# Designing a minibinder against ThiS

The target is the thiamine biosynthesis protein ThiS from Vibrionaceae.

Target sequence: MAIIRIPTTMQKYTHHAVTVEVQGETVQAALEQLVTIHPELKQIIFSDNNQLKGYLNIFINEKNIREAEYLKTKISDDLELLLLPAVVGG

Starting binder sequence: SEILKLQIKDIVETMIRILRRHGEEEDVEEVRKQYEEFKENNYLSDIFRLVIRIGKKFKGFPLMRFLVKQLKDILKKLLQ

The two are predicted to dock like this:
């Protein structure tokens, strides 16, 4: 099982869960499972063309997935996906 | 701003986790202290200086660089 760490600003959509356990061989599969478990996250995570929203950053082992294989980046058990939205004005 | 305060919380907690992974316990304590003073007093100058120092120390670390940039952007918005 991999773990997705949910930023505080999105925790209202996960019923206050700080982390969500997911299965999948890629980042994309993990995010699709997350959205299946918590459907309100779909429009927050994915654009209409099934890419990540431009403001959303995902880090694995302190590296952005855009510096790896993006949504095809492979994941394994005990791996943490850190979801971090970019700052938006208040 | 409620959203900015939540973003600061996420950034600070993530910075602390990174600092602990790298064995930087003195920086962990200083970040925790400055964040508590910010929450209590809205005082920005000490936390801003700390963030710049940590950014320089972790120059080659993409996640910390991202967090430092995000926190600097929020702090600048709070000064306006």
């Amino acid at each position: 099982m991999a773990i997705i760490r949910i930023p505080t600003t999105m925790q209202k959509y996960t019923h206050h869960a700080v982390t969500v356990e997911v299965q999948g061989e890629t980042v994309q599969a993990a995010l699709e499972q997350l959205v299946t478990i918590h459907p309100e996250l779909k429009q927050i995570i994915f654009s209409d063309n099934n890419q990540l929203k431009g403001y959303l950053n995902i880090f694995i082992n302190e590296k952005n997935i855009r510096e790896a294989e993006y949504l095809k980046t492979k994941i394994s058990d005990d791996l943490e996906l850190l979801l971090l939205p970019a700052v938006v004005g208040g | 701003s409620e959203i900015l305060k939540l973003q600061i919380k996420d950034i600070v907690e993530t910075m602390i986790r990174i600092l602990r992974r790298h064995g930087e316990e003195e920086d962990v304590e200083e970040v925790r202290k400055q964040y508590e003073e910010f929450k209590e007093n809205n005082y920005l100058s000490d936390i801003f200086r700390l963030v710049i120092r940590i950014g320089k120390k972790f120059k080659g670390f993409p996640l910390m660089r991202f967090l430092v940039k995000q926190l600097k952007d929020i702090l600048k918005k709070l000064l306006q």

All structures and outcomes here are computed predictions, not measurements, and real binding may differ.

## 1. R17K+F61Y+L63E

Q: Is the R17K+F61Y+L63E mutant predicted to bind more strongly or more weakly than the starting design?

A: Far more weakly. Originally, binder Leu63 rests against target Phe59, Glu62 and Leu82, binder Arg17 lies against target Arg5, and binder Phe61 grazes target Glu62. The mutant cannot be placed reliably on the target, so its contacts are unknown. Putting a charge beside hydrophobic side chains at position 63 is a plausible cause, though no replacement is tested alone. The starting design remains the current lead.

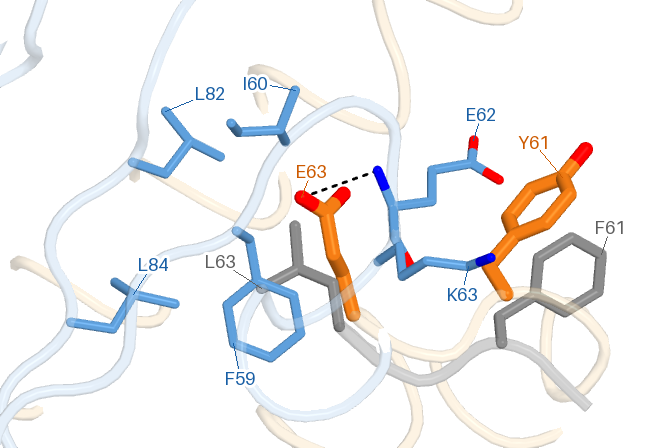
Binder replacements L63E and F61Y near target Phe59, Glu62 and Leu82, with old side chains gray, new ones orange and target residues blue. Throughout, dashed lines are the polar contacts of just the one model drawn; the description keeps to bonds found in a majority of the models.

## 2. D10E+R17S+F66L

Q: How is D10E+R17S+F66L expected to fare compared with the current lead?

A: Much worse. Binder Glu10 keeps the hydrogen bonds that Asp10 makes to target Thr8, but loses its close fit against target Pro7 and Thr8. Binder Ser17 no longer reaches target Arg5, while Leu66, like Phe66, meets target Asn57, Phe59 and Leu84. Hydrogen bonds from binder Leu63 and Gln70 to the target backbone also disappear. Several losses may be adding up.

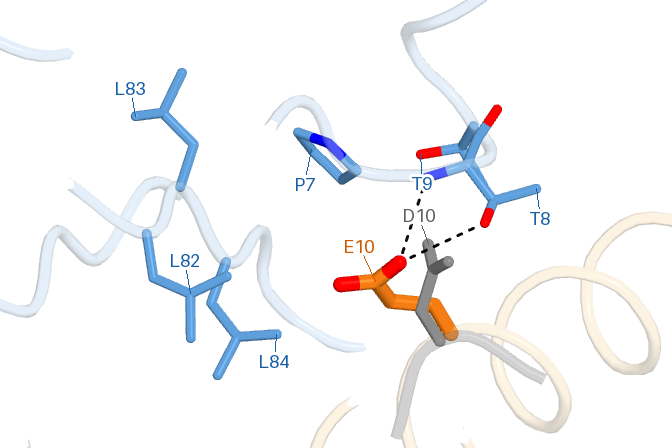
Binder replacement D10E beside target Pro7, Thr8 and Thr9.

## 3. K9N+L63R+K77R

Q: Is K9N+L63R+K77R worth pursuing for binding?

A: No, it is predicted to bind worse. Binder Arg63 keeps leucine's neighbors and adds a salt bridge to target Glu62 and a hydrogen bond to the target Asn61 backbone. Binder Arg77 gains a hydrogen bond to the target Val88 backbone, while Asn9, like Lys9, only brushes target Thr8. However, binder Arg21 loses its salt bridge to target Glu62. That loss, or a charge beside target Phe59 and Leu82, may outweigh the gains.

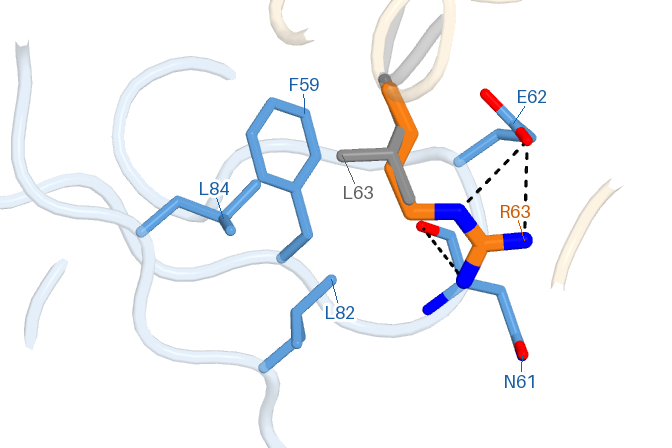
Binder replacement L63R among target Phe59, Asn61, Glu62 and Leu82.

## 4. L6N

Q: Is this binder improved by L6N?

A: It appears not; predicted binding is about the same, and the current lead stays. Binder Leu6, in the first helix, touches target Thr9, whereas Asn6 touches target Thr8. A large hydrophobic side chain seems unnecessary beside these small polar residues.

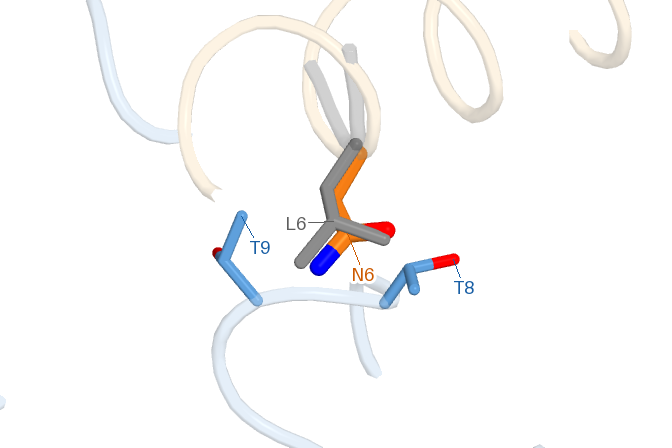
Binder replacement L6N beside target Thr8 and Thr9.

## 5. S1R

Q: Does S1R outperform the current lead in modelled binding?

A: No, it underperforms. Neither serine nor arginine at the binder's first position makes a lasting contact with the target, so the contacts do not explain the decline.

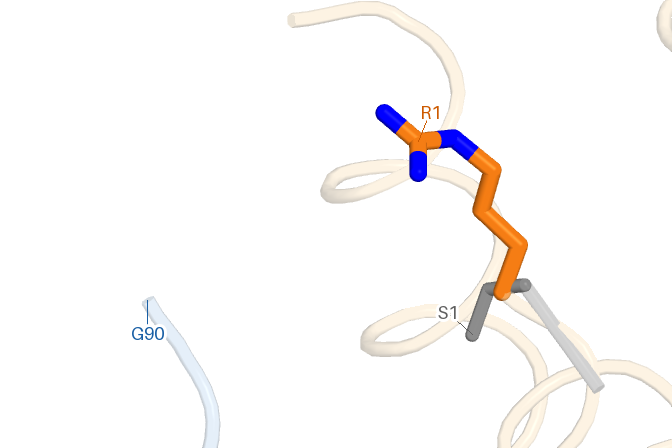
Binder replacement S1R with target Gly90.

## 6. K9Y+L67V

Q: What is the predicted effect of K9Y+L67V on binding?

A: Negligible. Binder Tyr9 skims target Thr8 just as Lys9 does, and Val67 gives up Leu67's faint contact with target Leu84. Elsewhere, gains include a hydrogen bond from binder Asp10 to the target Thr9 backbone. Losses include binder Arg21's salt bridge and Leu63's backbone hydrogen bond, both with target Glu62. These changes may offset one another, and neither replacement is kept.

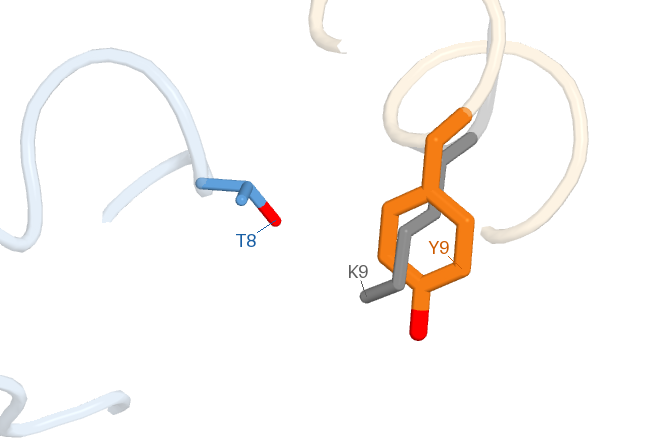
Binder replacement K9Y next to target Thr8.

## 7. Q7H+L67Y

Q: Which better describes Q7H+L67Y: a stronger predicted binder than the current lead, or a weaker one?

A: A much weaker one. Both positions go from glancing to firm contact, with binder His7 against target Thr9, Pro85 and Val87, and binder Tyr67 against target Leu84. Binder Leu63 loses its backbone hydrogen bond to target Glu62, but mutant 6 tolerates that loss. The rings may disturb how the helices sit, although the contacts leave the cause open.

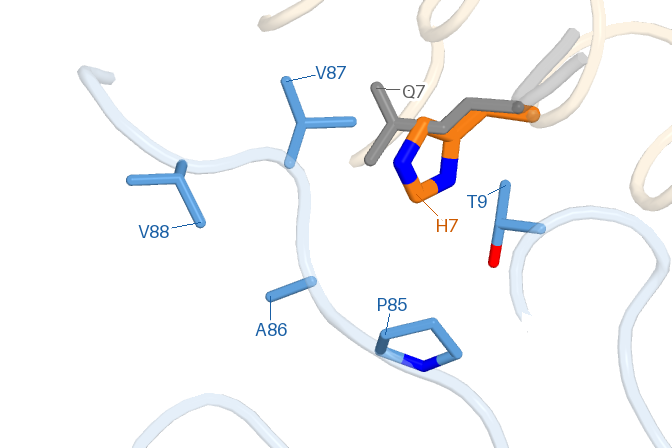
Binder replacement Q7H near target Thr9, Pro85 and Val87.

## 8. L6F+D10Q

Q: How does L6F+D10Q fare against the target?

A: Far worse than the current lead, by prediction. Binder Phe6 contacts target Thr8 instead of Thr9, a shift tolerated with Asn6. Binder Gln10 still reaches target Pro7 and the Thr8 backbone, but loses Asp10's snug contact and side-chain hydrogen bond with that threonine. Together with mutant 2, this suggests that short aspartate fits better than longer relatives, though neither mutant isolates position 10.

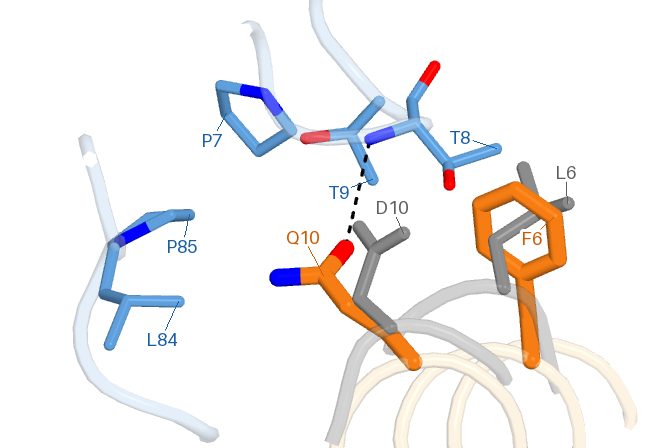
Binder replacements D10Q and L6F near target Pro7, Thr8 and Thr9.

## 9. L63E+K77D

Q: Does L63E+K77D merit pursuing for binding?

A: No, it is expected to bind far worse. No dependable arrangement of the complex emerges. In the current lead, binder Lys77 only skirts target Val87 and Gly89, while Leu63 covers target Phe59 and Leu82 next to Glu62. Glutamate there would face both a hydrophobic surface and a like charge. Mutant 1 shares L63E and the same result, making it the likelier cause.

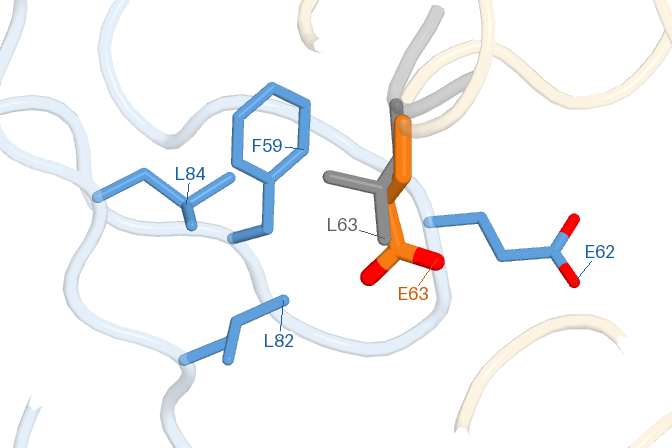
Binder replacement L63E with target Phe59, Glu62, Leu82 and Leu84.

## 10. R21K+P62S

Q: Does R21K+P62S improve this binder?

A: It appears so, with a large predicted gain. Binder Lys21 preserves Arg21's salt bridge to target Glu62. Binder Pro62 hardly meets the target, whereas Ser62 hydrogen bonds to the backbones of target Glu62 and Asn64 and to target Glu67. Serine offers a backbone NH and a hydroxyl, both absent from proline, which probably suits this polar patch. Binder Ile18 and Phe61 also settle against target Glu62, and binder Gln7 against target Val87. Both replacements enter the current lead.

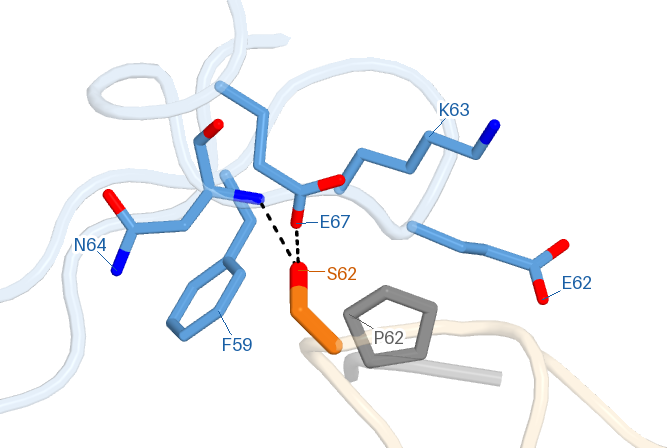
Binder replacement P62S near target Glu62, Asn64 and Glu67.

## 11. F61L+F66L

Q: Is F61L+F66L predicted to outperform the current lead?

A: No, it falls short. Binder Phe61 lies against target Glu62 and Lys63, while Leu61 only grazes Glu62. Binder Leu66 keeps target Asn57, Phe59 and Leu84 but loses Phe66's contact with target Ala86. Binder Gln70 also loses that alanine and its hydrogen bond to the target Val87 backbone. Despite new contacts from the binder's first helix, the smaller leucines may cover this surface less well than aromatic rings.

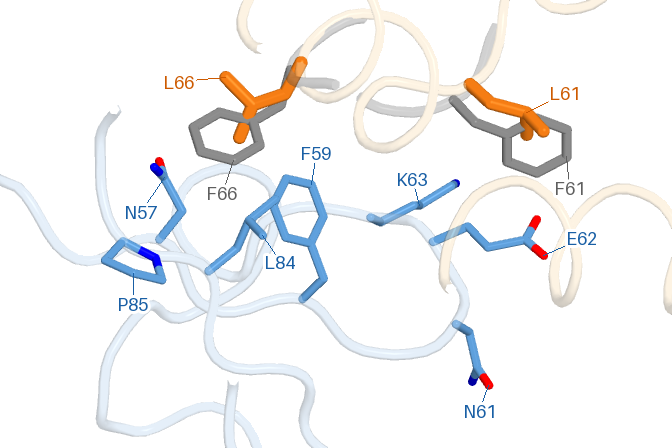
Binder replacements F66L and F61L near target Asn57, Phe59, Glu62, Lys63 and Leu84.

## 12. S62G

Q: Briefly, what is the computed consequence of S62G for binding?

A: A steep decline. Binder Gly62 only brushes target Phe59 and Glu62, losing serine's hydrogen bonds to target Glu62, Asn64 and Glu67. Binder Lys21 is still present, which points to serine as the main contributor in mutant 10. Glycine also has a backbone NH, so removing proline seems insufficient: the hydroxyl, or serine's less flexible backbone, probably matters.

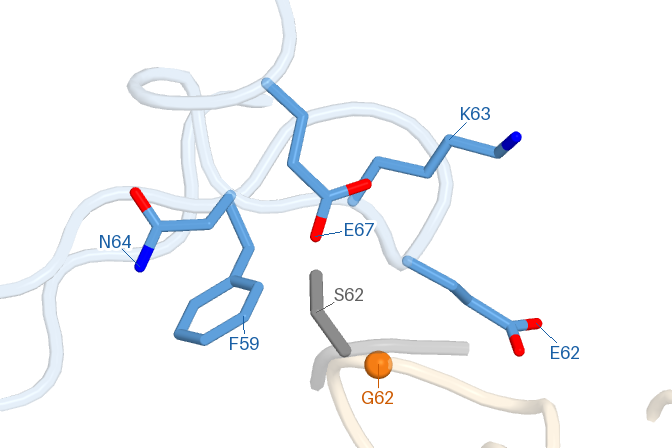
Binder replacement S62G near target Phe59, Glu62, Asn64 and Glu67.

## 13. R17E

Q: Is R17E modelled as a stronger or a weaker binder than the current lead?

A: A weaker one. Binder Arg17 lies against target Arg5 despite their like charges. Glu17 forms a salt bridge with it instead, but binder Lys21 loses its bridge to target Glu62. The new charge pair may not repay the lost packing and the disruption nearby.

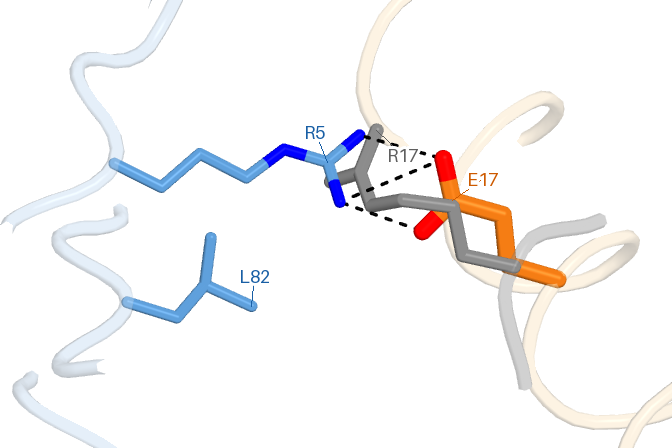
Binder replacement R17E with target Arg5 and Leu82.

## 14. L71M

Q: How does L71M fare compared with the current lead?

A: It is predicted to fare better. Neither Leu71 nor Met71 of the binder holds a contact with the target. Binder Gln70 gains a hydrogen bond to the target Pro85 backbone, and binder Lys21 nestles against target Glu62, while binder His22 loses its hydrogen bond to that glutamate. Flexible methionine may act indirectly by adjusting the fourth helix. L71M joins the current lead.

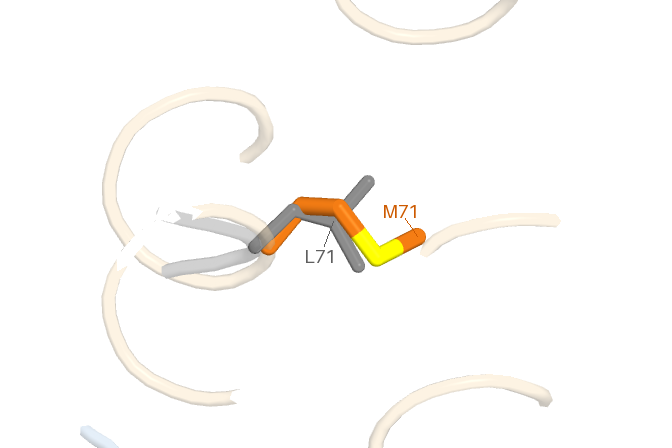
Binder replacement L71M, with no target residue near enough to draw.

## 15. R17L

Q: Is R17L worth taking further for binding?

A: No, its predicted binding is worse. Binder Leu17 still touches target Arg5 and removes the like-charge pairing, so the contacts offer no clear explanation. With both glutamate and leucine falling short, arginine's long side chain may contribute something that a simple charge argument misses.

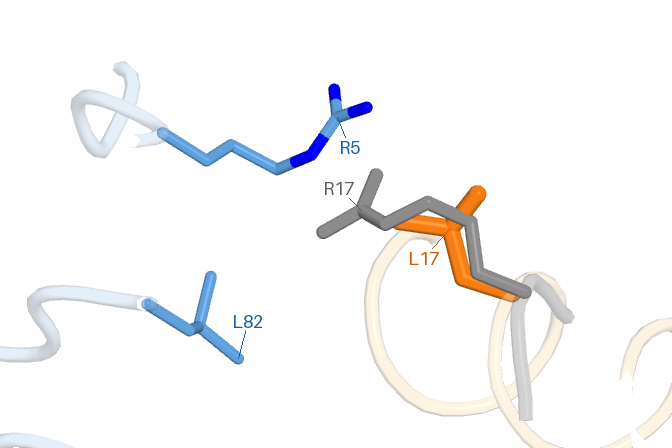
Binder replacement R17L with target Arg5 and Leu82.

## 16. L6A+Q7N+T14A

Q: Is the binder improved by L6A+Q7N+T14A?

A: It appears so; predicted binding strengthens. Binder Ala6 touches target Thr8 and Asn7 touches target Val87, as Leu6 and Gln7 do in the current lead. Binder Thr14 brushes target Leu82 and Leu84, and Ala14 only Leu82. Such similar contacts do not explain the gain. Smaller side chains may ease the fit, or the alanines may stabilize the helix. All three replacements are kept.

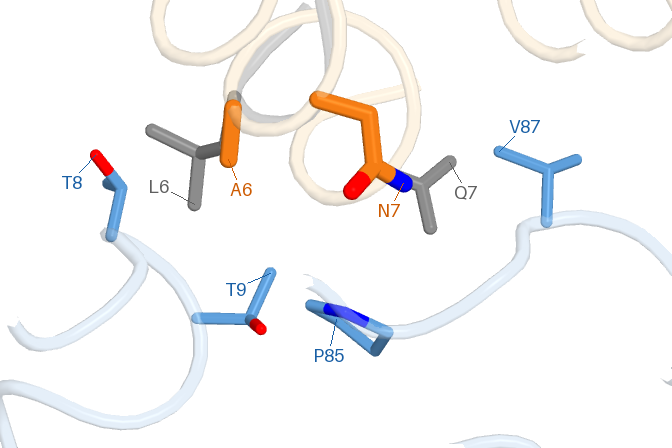
Binder replacements Q7N and L6A near target Thr8, Thr9, Pro85 and Val87.

## What ThiS wants from a binder

The best design is mutant 16, which carries L6A+Q7N+T14A+R21K+P62S+L71M and is predicted to bind far better than the start, with a confidently modelled interface.

Final binder sequence: SEILKANIKDIVEAMIRILRKHGEEEDVEEVRKQYEEFKENNYLSDIFRLVIRIGKKFKGFSLMRFLVKQMKDILKKLLQ

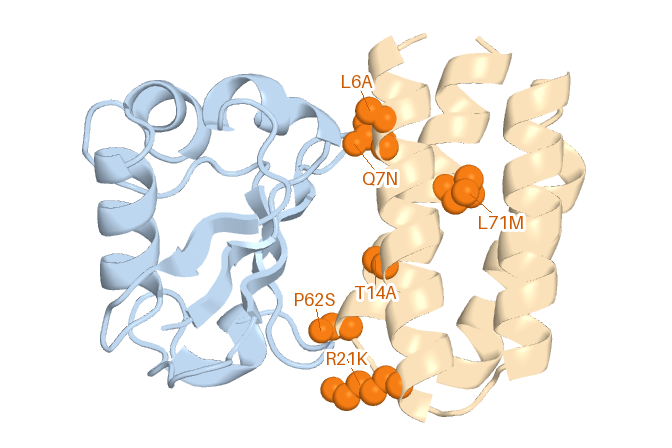
The whole final complex, with the target pale blue, the binder pale orange and side chains that differ from the start as orange spheres.

The predictions favor a hydrophobic center, with binder Leu63 and Phe66 covering target Phe59, Leu82 and Leu84. Beside it, they favor a small hydrogen-bonding serine at binder position 62, facing target Glu62, Asn64 and Glu67, and a positive side chain at binder position 21 to pair with target Glu62. Binder Asp10 anchors target Thr8, while binder Gln70 hydrogen bonds to the target backbone at Pro85 and Val87, and binder Ile74 rests on that valine. Arginine at binder position 17, methionine at 71 and, as a group, smaller residues at 6, 7 and 14 are also preferred.

The predictions disfavor glycine at binder position 62, glutamate or leucine at 17, and arginine at 1. Combined replacements suggest also avoiding proline at 62, charge at 63, longer side chains at 10, leucine at 66, and rings at 7 and 67 together. Added contacts or a new salt bridge do not by themselves ensure better predicted binding.